# Case Study: A Three-Helix Minibinder on a DUF3828 Domain

The target is a DUF3828 domain-containing protein from Imperialibacter.

Target sequence: MKALAIFSTLLLGIHFATAHSPEEEKGTAAENLGRQILSSFQNKSIKEYYHLFPSLEELHGLMMANSEAYSVFLDVAKKDFAKVYQKRIKPEIESAYLRTFYAGCELGIEWSEVLFVGAYETEAPRADGTNSLVIEFLSGQKNYKLLVEKVMILSGEWKTTQYINLI

Starting binder: MDKKLIKDLKKKVKKMLKYQEKFEKSGNEEMLEEIDDLIEIMYEAELTLLALAGAGIATDEAIYEVLKQVRKELNKVLKKLKKGAKEE

The two are predicted to dock like this:
């Protein structure tokens, strides 16, 4: 968590001037990601949840296609990123999934029977240029929401973060 | 793009990796954990640069600010590693 917080502040001054995504495309992408996140809880599949995060192969491919700035990371990435992913990143993702799943169980949510209602970005980007995603769903006639406080857009694909809460 | 910053970072990353080899051999888990914290920061920095590029806002200024933050954290950890190596 410390690393992601550090870089959130750096994006502040840049993102307000340069948002490029069309409103309609962002709405469709938000619904697609929201459906996939909810489906992972509906199917009780942490594996489906993992697929919504950047993979090491995706990061490697983007790194190899990109500029001189990425050369700073090449040696560390080759030696250590797989280890750090397994030791640090993957457990953080697992914790977020399980925490959210069991919070729903405590509220009486039957995950296997939830119905997707909609997903949308909040009205304004966060200071770091990332958007929050709200996912609305039904369980037993009750409306519930998941809040993903930061979503990541990589090469036009929407990816989740572990900053997820049931609200 | 500031080539001096990138060159300085590459040099310091190599220095960190040499400390990593040293502490792997000596079994110094405290120093290895400090290095793992830094590597996690570098992982997130790389994601940030890719996100900027994907959003079409990877200006020289944006890239520079990400790399400056990496240098700041790298310098902090290198100080700890140097002290840790002397205490061995």
């Amino acid at each position: 968590m410390k690393a992601l917080a550090i870089f959130s502040t750096l994006l502040l001054g840049i993102h307000f001037a340069t948002a490029h995504s069309p409103e309609e495309e962002k709405g469709t992408a938000a619904e697609n990601l929201g459906r996939q996140i909810l489906s992972s809880f509906q199917n009780k599949s942490i594996k489906e949840y993992y697929h919504l995060f950047p993979s090491l192969e995706e990061l490697h491919g983007l790194m190899m296609a990109n500029s001189e700035a990425y050369s700073v990371f090449l040696d560390v990435a080759k030696k250590d990123f797989a280890k750090v992913y397994q030791k640090r990143i993957k457990p953080e993702i697992e914790s977020a999934y399980l925490r959210t799943f069991y919070a729903g169980c405590e509220l009486g949510i039957e995950w296997s029977e939830v119905l997707f209602v909609g997903a949308y970005e909040t009205e304004a980007p966060r200071a770091d240029g990332t958007n929050s995603l709200v996912i609305e769903f039904l369980s037993g006639q009750k409306n519930y929401k998941l809040l993903v406080e930061k979503v990541m857009i990589l090469s036009g694909e929407w990816k989740t973060t572990q900053y997820i809460n049931l609200i | 793009m500031d080539k001096k910053l990138i060159k300085d970072l590459k040099k310091k990353v190599k220095k960190m990796l040499k400390y990593q080899e040293k502490f792997e051999k000596s079994g110094n888990e405290e120093m290895l954990e400090e290095i793992d914290d830094l590597i996690e920061i570098m992982y997130e920095a790389e994601l940030t640069l890719l996100a900027l590029a994907g959003a079409g806002i990877a200006t020289d200024e944006a890239i520079y600010e990400v790399l400056k933050q990496v240098r700041k954290e790298l310098n902090k950890v290198l100080k700890k590693l140097k002290k840790g190596a002397k205490e061995e």

The structures, contacts and rankings below were all computed, not measured, so every effect on binding is a prediction.

## Position 50, beside Y70 of the target

The first candidate changed the baseline, here the starting design, by L to E at position 50. This residue lies on the binder's second helix, where the leucine packed on L59, L62 and Y70 of the target. The candidate ranked about level, and the baseline stayed. E50 still packed on L62 and Y70 and exchanged L59 for L154. Its longer, charged side chain apparently kept enough contact to offset the lost greasiness.

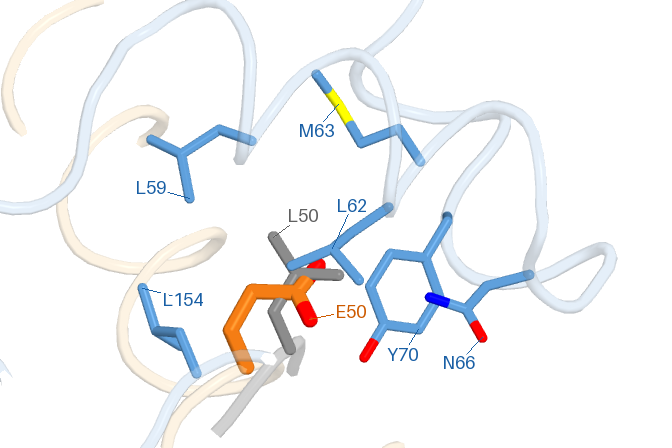
L to E at position 50, with the old side chain in gray, the new one in orange and target residues including L59, L62, Y70 and L154 in blue. Each close-up shows one of several predicted models, with close polar atoms joined by dashes; the description keeps to bonds found in a majority of the models.

The next substitution was L to T at position 50, replacing the same leucine and its contacts with L59, L62 and Y70. Again the ranking hardly moved, and the baseline was kept. T50 packed on L62 and L154 and hydrogen-bonded to Y70. That polar contact may have made up for the smaller nonpolar surface.

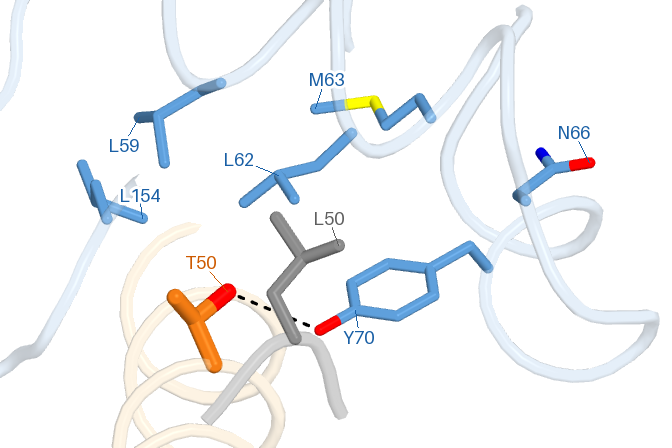
L to T at position 50, shown with target residues including L59, L62, Y70 and L154.

## The face of helix 2 over the target's helices

Another candidate carried D to P at position 36. The aspartate formed salt bridges with K83 and K87 of the target. This version ranked far worse than the baseline, which was retained. P36 made only slight contact with V84 and R88, and the binder's E33 also lost its salt bridge with K87. Proline has no charge to offer these lysines and fits poorly inside a helix, so either property could be to blame.

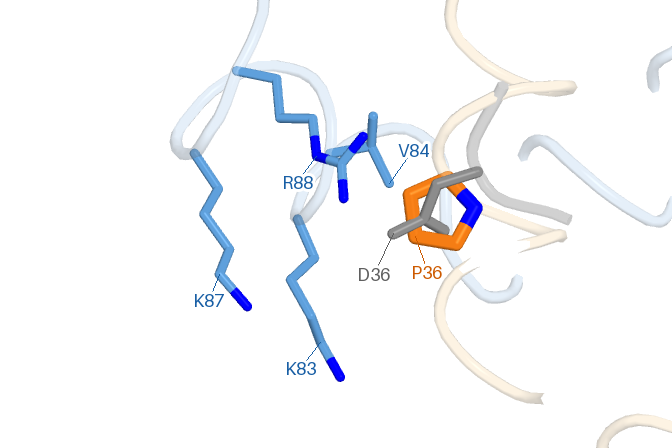
D to P at position 36, with K83, V84, K87 and R88 of the target.

At position 43 the substitution was Y to A. The tyrosine sat among L56, L59, F81 and I89 of the target, a largely nonpolar group. The drop in rank was large, and the design was not carried forward. A43 made little more than a glancing contact with R88. Alanine was probably too small to fill the space left by the aromatic ring.

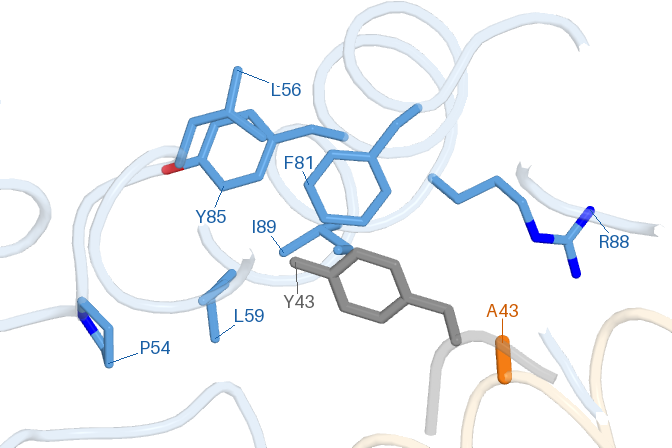
Y to A at position 43, with target residues including L56, L59, F81, R88 and I89.

One helical turn further on, a candidate had L to E at position 47. The leucine packed on P54, L59 and M152 of the target. It ranked far worse, leaving the baseline in place. The binder's pose shifted, and E47 formed a salt bridge with R88 and hydrogen bonds to Q162 and Y163, but it also lay near the like-charged E92. The new polar contacts apparently did not repay the loss of a nonpolar side chain from a nonpolar site.

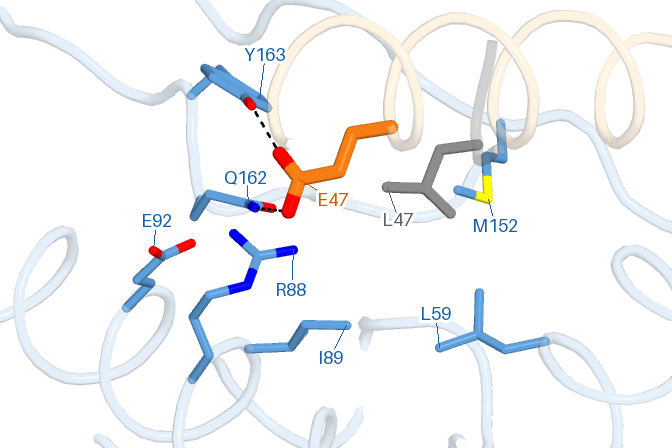
L to E at position 47, with target residues including L59, R88, E92, M152, Q162 and Y163.

Position 43 was changed again, this time by Y to S, removing the same packing on L56, L59, F81 and I89. The result ranked far below the baseline, which stood. The pose shifted and S43 hydrogen-bonded to R88. Serine is small as well as polar, so one hydrogen bond was likely a poor exchange for the tyrosine's broad contact.

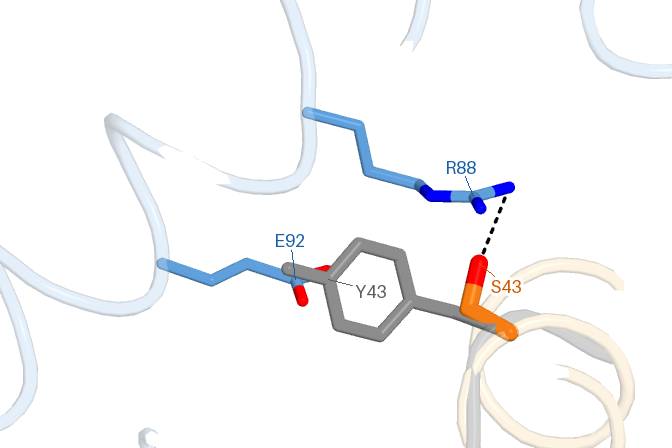
Y to S at position 43, with the old binder laid onto the new pose and R88 and E92 of the target drawn.

The following candidate had E to F at position 46. The glutamate packed on M63, Y70 and F73 of the target, using the carbon portion of its side chain. In rank there was little to separate the candidate from the baseline, which was kept. F46 held all three contacts and added L59, while the binder's Q20 lost its contacts with K79. The contacts do not clearly explain why the added aromatic surface brought no gain.

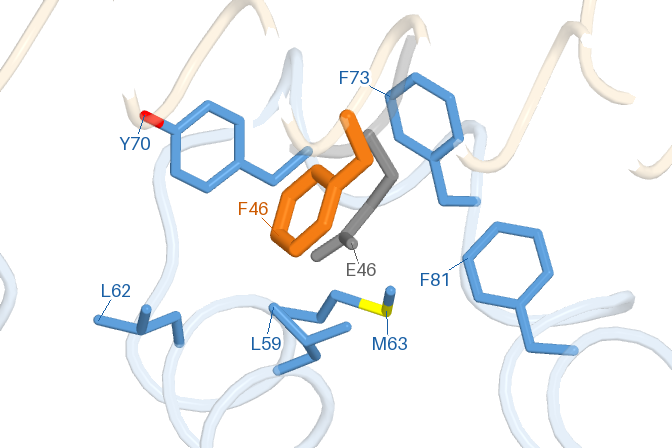
E to F at position 46, with target residues including L59, M63, Y70 and F73.

A further substitution at position 43 was Y to K, again replacing the tyrosine that packed on L56, L59, F81 and I89. It ranked far worse, and the baseline was unchanged. K43 formed a salt bridge with E92 in a shifted pose. As with alanine and serine, the aromatic packing was gone, and here a well-matched charge did not make up for it.

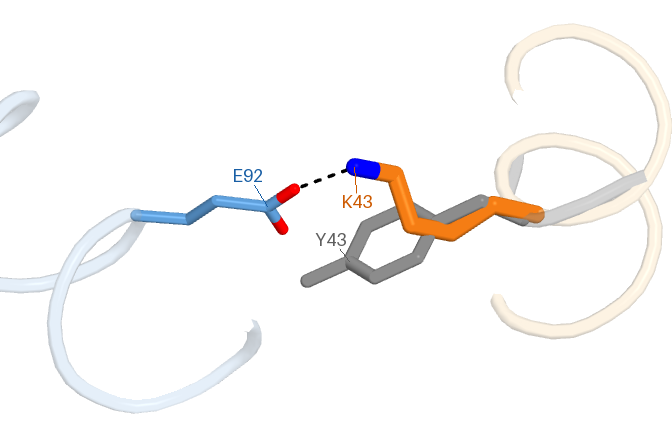
Y to K at position 43, with the old binder laid onto the new pose and E92 of the target drawn.

## Toward the end of helix 2, and back along it

Near the end of the second helix, a candidate had A to E at position 53. The alanine only grazed N66 and Y70 of the target. This candidate ranked better and became the new baseline. E53 hydrogen-bonded to Y70, an interaction alanine's side chain could not provide, and this is the likeliest source of the predicted gain.

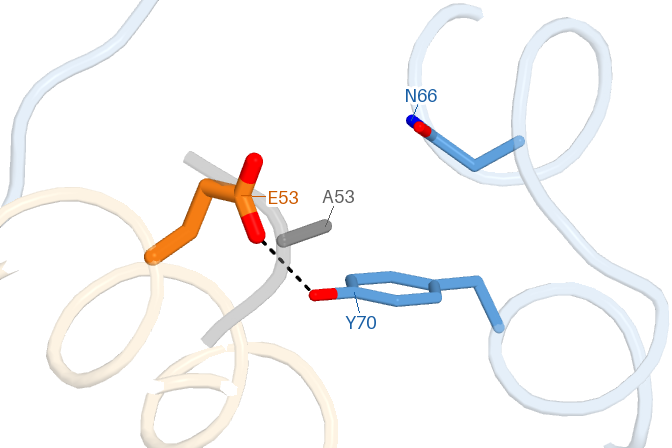
A to E at position 53, with N66 and Y70 of the target.

With E53 in place, the next substitution was E to D at position 40. The glutamate formed a salt bridge with R88 and packed on V84, R88 and I89, despite lying near the like-charged E92. The candidate ranked far worse and was dropped. D40 barely reached A3 and R88, and the salt bridge was lost. Aspartate carries the same charge on a shorter side chain, so reach was probably the problem.

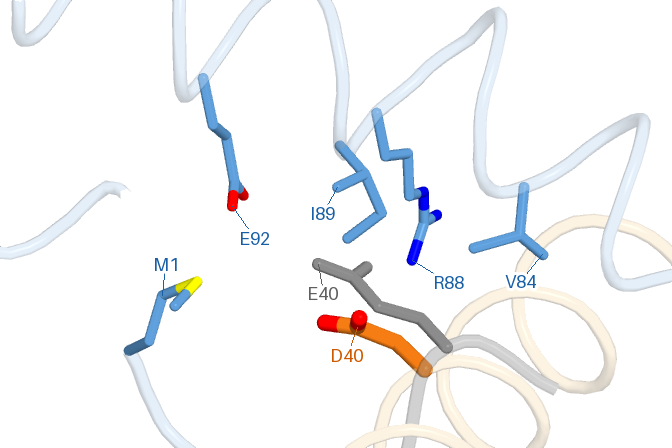
E to D at position 40, with target residues including V84, R88, I89 and E92.

Position 46 was then changed by E to L. In this baseline the glutamate packed on M63 alone. The candidate ranked better and was carried forward as the new baseline. L46 packed on M63, Y70 and F73, although the binder's L50 lost its contact with L59. A nonpolar side chain seems to suit these neighbors. Phenylalanine had brought no such gain, but it was tried without E53, so the two results are not strictly comparable.

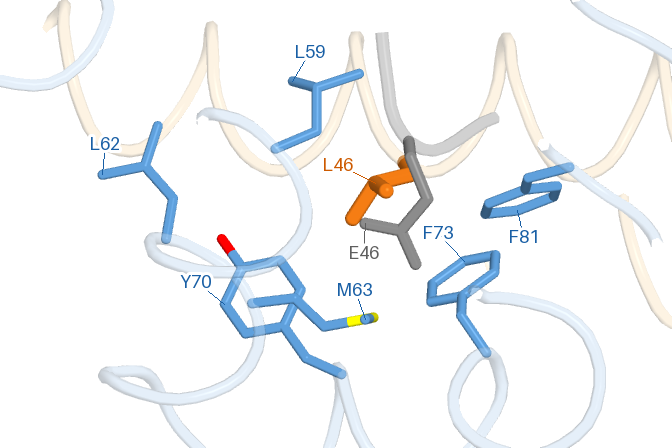
E to L at position 46, with target residues including M63, Y70 and F73.

The next candidate carried A to L at position 51. The alanine packed on G129, in a loop of the target. The ranking fell a long way, and the baseline stayed. L51 packed on K150 and M152 instead, while the hydrogen bond from the backbone of the binder's L49 to Y70 disappeared, as did the contact between L52 and D128. The larger side chain probably did not fit where alanine had.

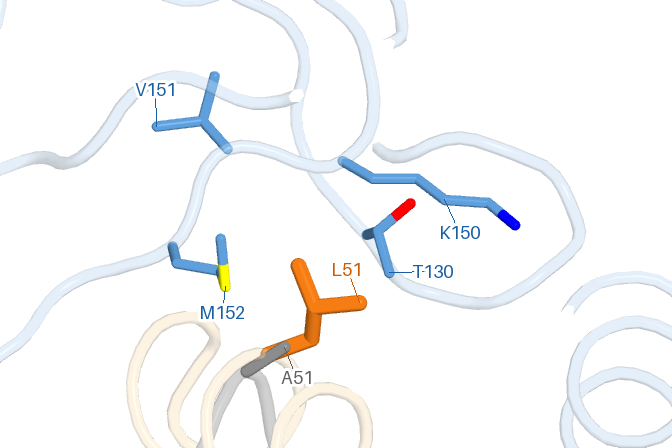
A to L at position 51, with the old binder laid onto the new pose and target residues T130, K150, V151 and M152.

## The charged edge, helix 1 and position 50 again

At position 33, early in the second helix, the substitution was E to D. The glutamate formed salt bridges with K87 and R88 of the target. The candidate ranked about the same, so the baseline was not replaced. D33 kept the salt bridge with R88 but not the one with K87, and its backbone hydrogen-bonded to R88. Keeping the negative charge may have been enough here.

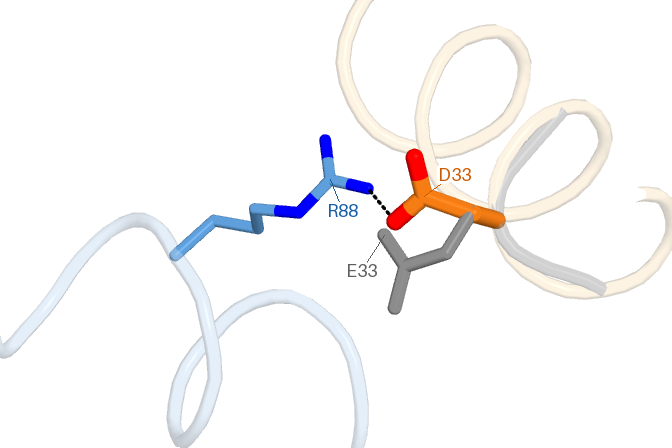
E to D at position 33, with the old binder laid onto the new pose and R88 of the target drawn.

On the first helix, a candidate had L to I at position 17, where the leucine packed on D75 and V76 of the target. It ranked on a par with the baseline, which remained. I17 touched D75 but no longer V76. The two side chains are alike in size and polarity, which fits the small effect.

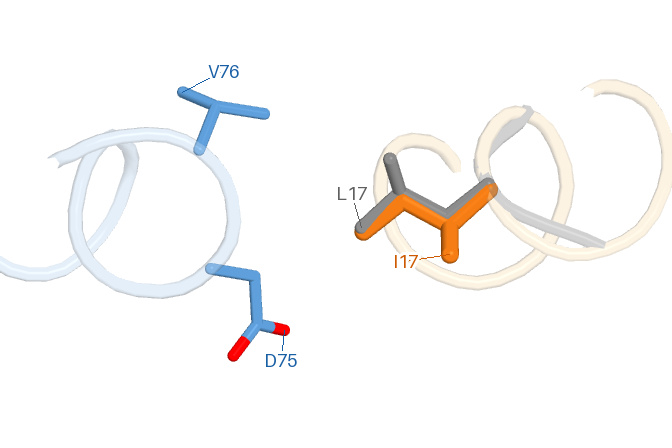
L to I at position 17, with the old binder laid onto the new pose and D75 and V76 of the target drawn.

Position 36 was revisited with D to E. The aspartate formed salt bridges with K83 and K87 and packed on V84. The predicted ranking was essentially unchanged, and the baseline held. E36 formed salt bridges with K87 and R88, giving up K83. Unlike proline, glutamate preserved the negative charge facing this basic patch.

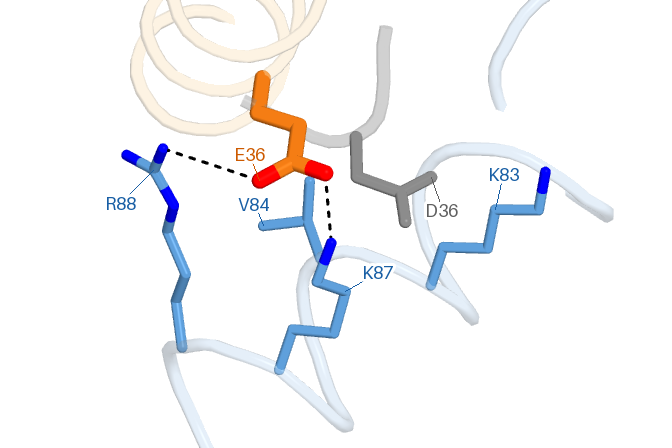
D to E at position 36, with K83, V84, K87 and R88 of the target.

The last candidate had L to W at position 50, where the leucine now packed on L62 and Y70. It ranked worse, and the baseline stood. W50 packed on P54, E58, L59, L62 and L154, but its contact with Y70 was lost, along with the hydrogen bond from L49's backbone to Y70. Tryptophan's bulk may have disturbed the neighboring contacts, though the contacts alone do not settle it.

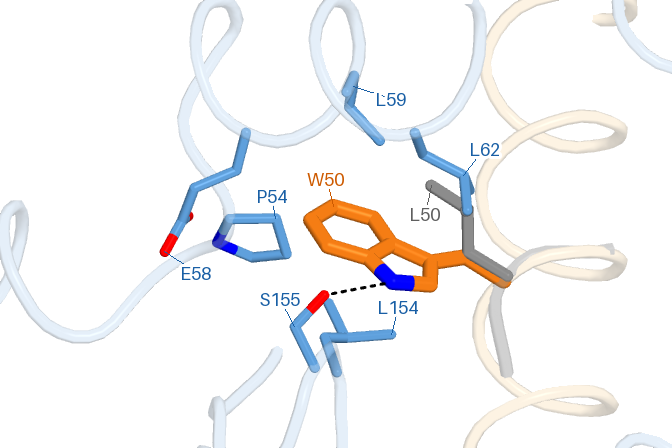
L to W at position 50, with the old binder laid onto the new pose and target residues including P54, L59, L62 and L154.

The overall best was therefore the starting design with A to E at position 53 and E to L at position 46. It was predicted to rank far better than the start.

Final binder: MDKKLIKDLKKKVKKMLKYQEKFEKSGNEEMLEEIDDLIEIMYEALLTLLALEGAGIATDEAIYEVLKQVRKELNKVLKKLKKGAKEE

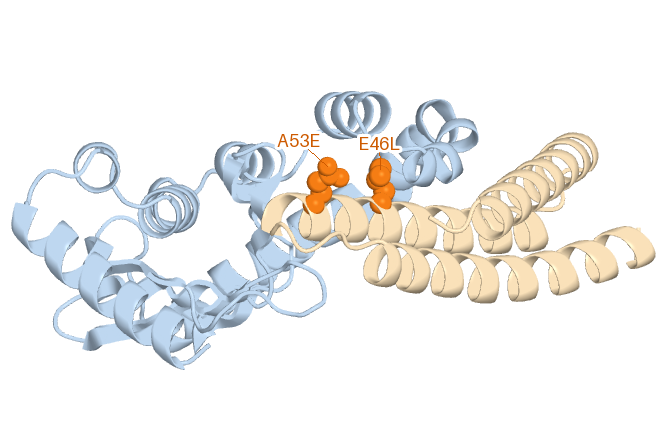
The whole final complex, with the target in pale blue, the binder in pale orange and the side chains that differ from the start as orange spheres.

## What this target wants from a binder

The predictions favored a second helix with a nonpolar center and a negatively charged edge. Position 43 called for a large aromatic side chain against L59, F81 and I89, since alanine, serine and lysine all ranked far worse. Position 47 favored leucine over glutamate.

Along the edge, the basic residues K83, K87 and R88 favored acidic partners. Either acid served at positions 33 and 36, but position 40 needed glutamate's longer reach.

Around Y70, the predictions favored glutamate at position 53 and, with it present, leucine at position 46. Position 50 tolerated leucine, glutamate or threonine, but not tryptophan as well. Position 51, beside G129, favored a small residue. On the first helix, leucine and isoleucine were interchangeable at position 17.

What to avoid, on these predictions, is trading nonpolar packing at positions 43 or 47 for new polar contacts, placing proline at position 36, or adding bulk at positions 50 and 51.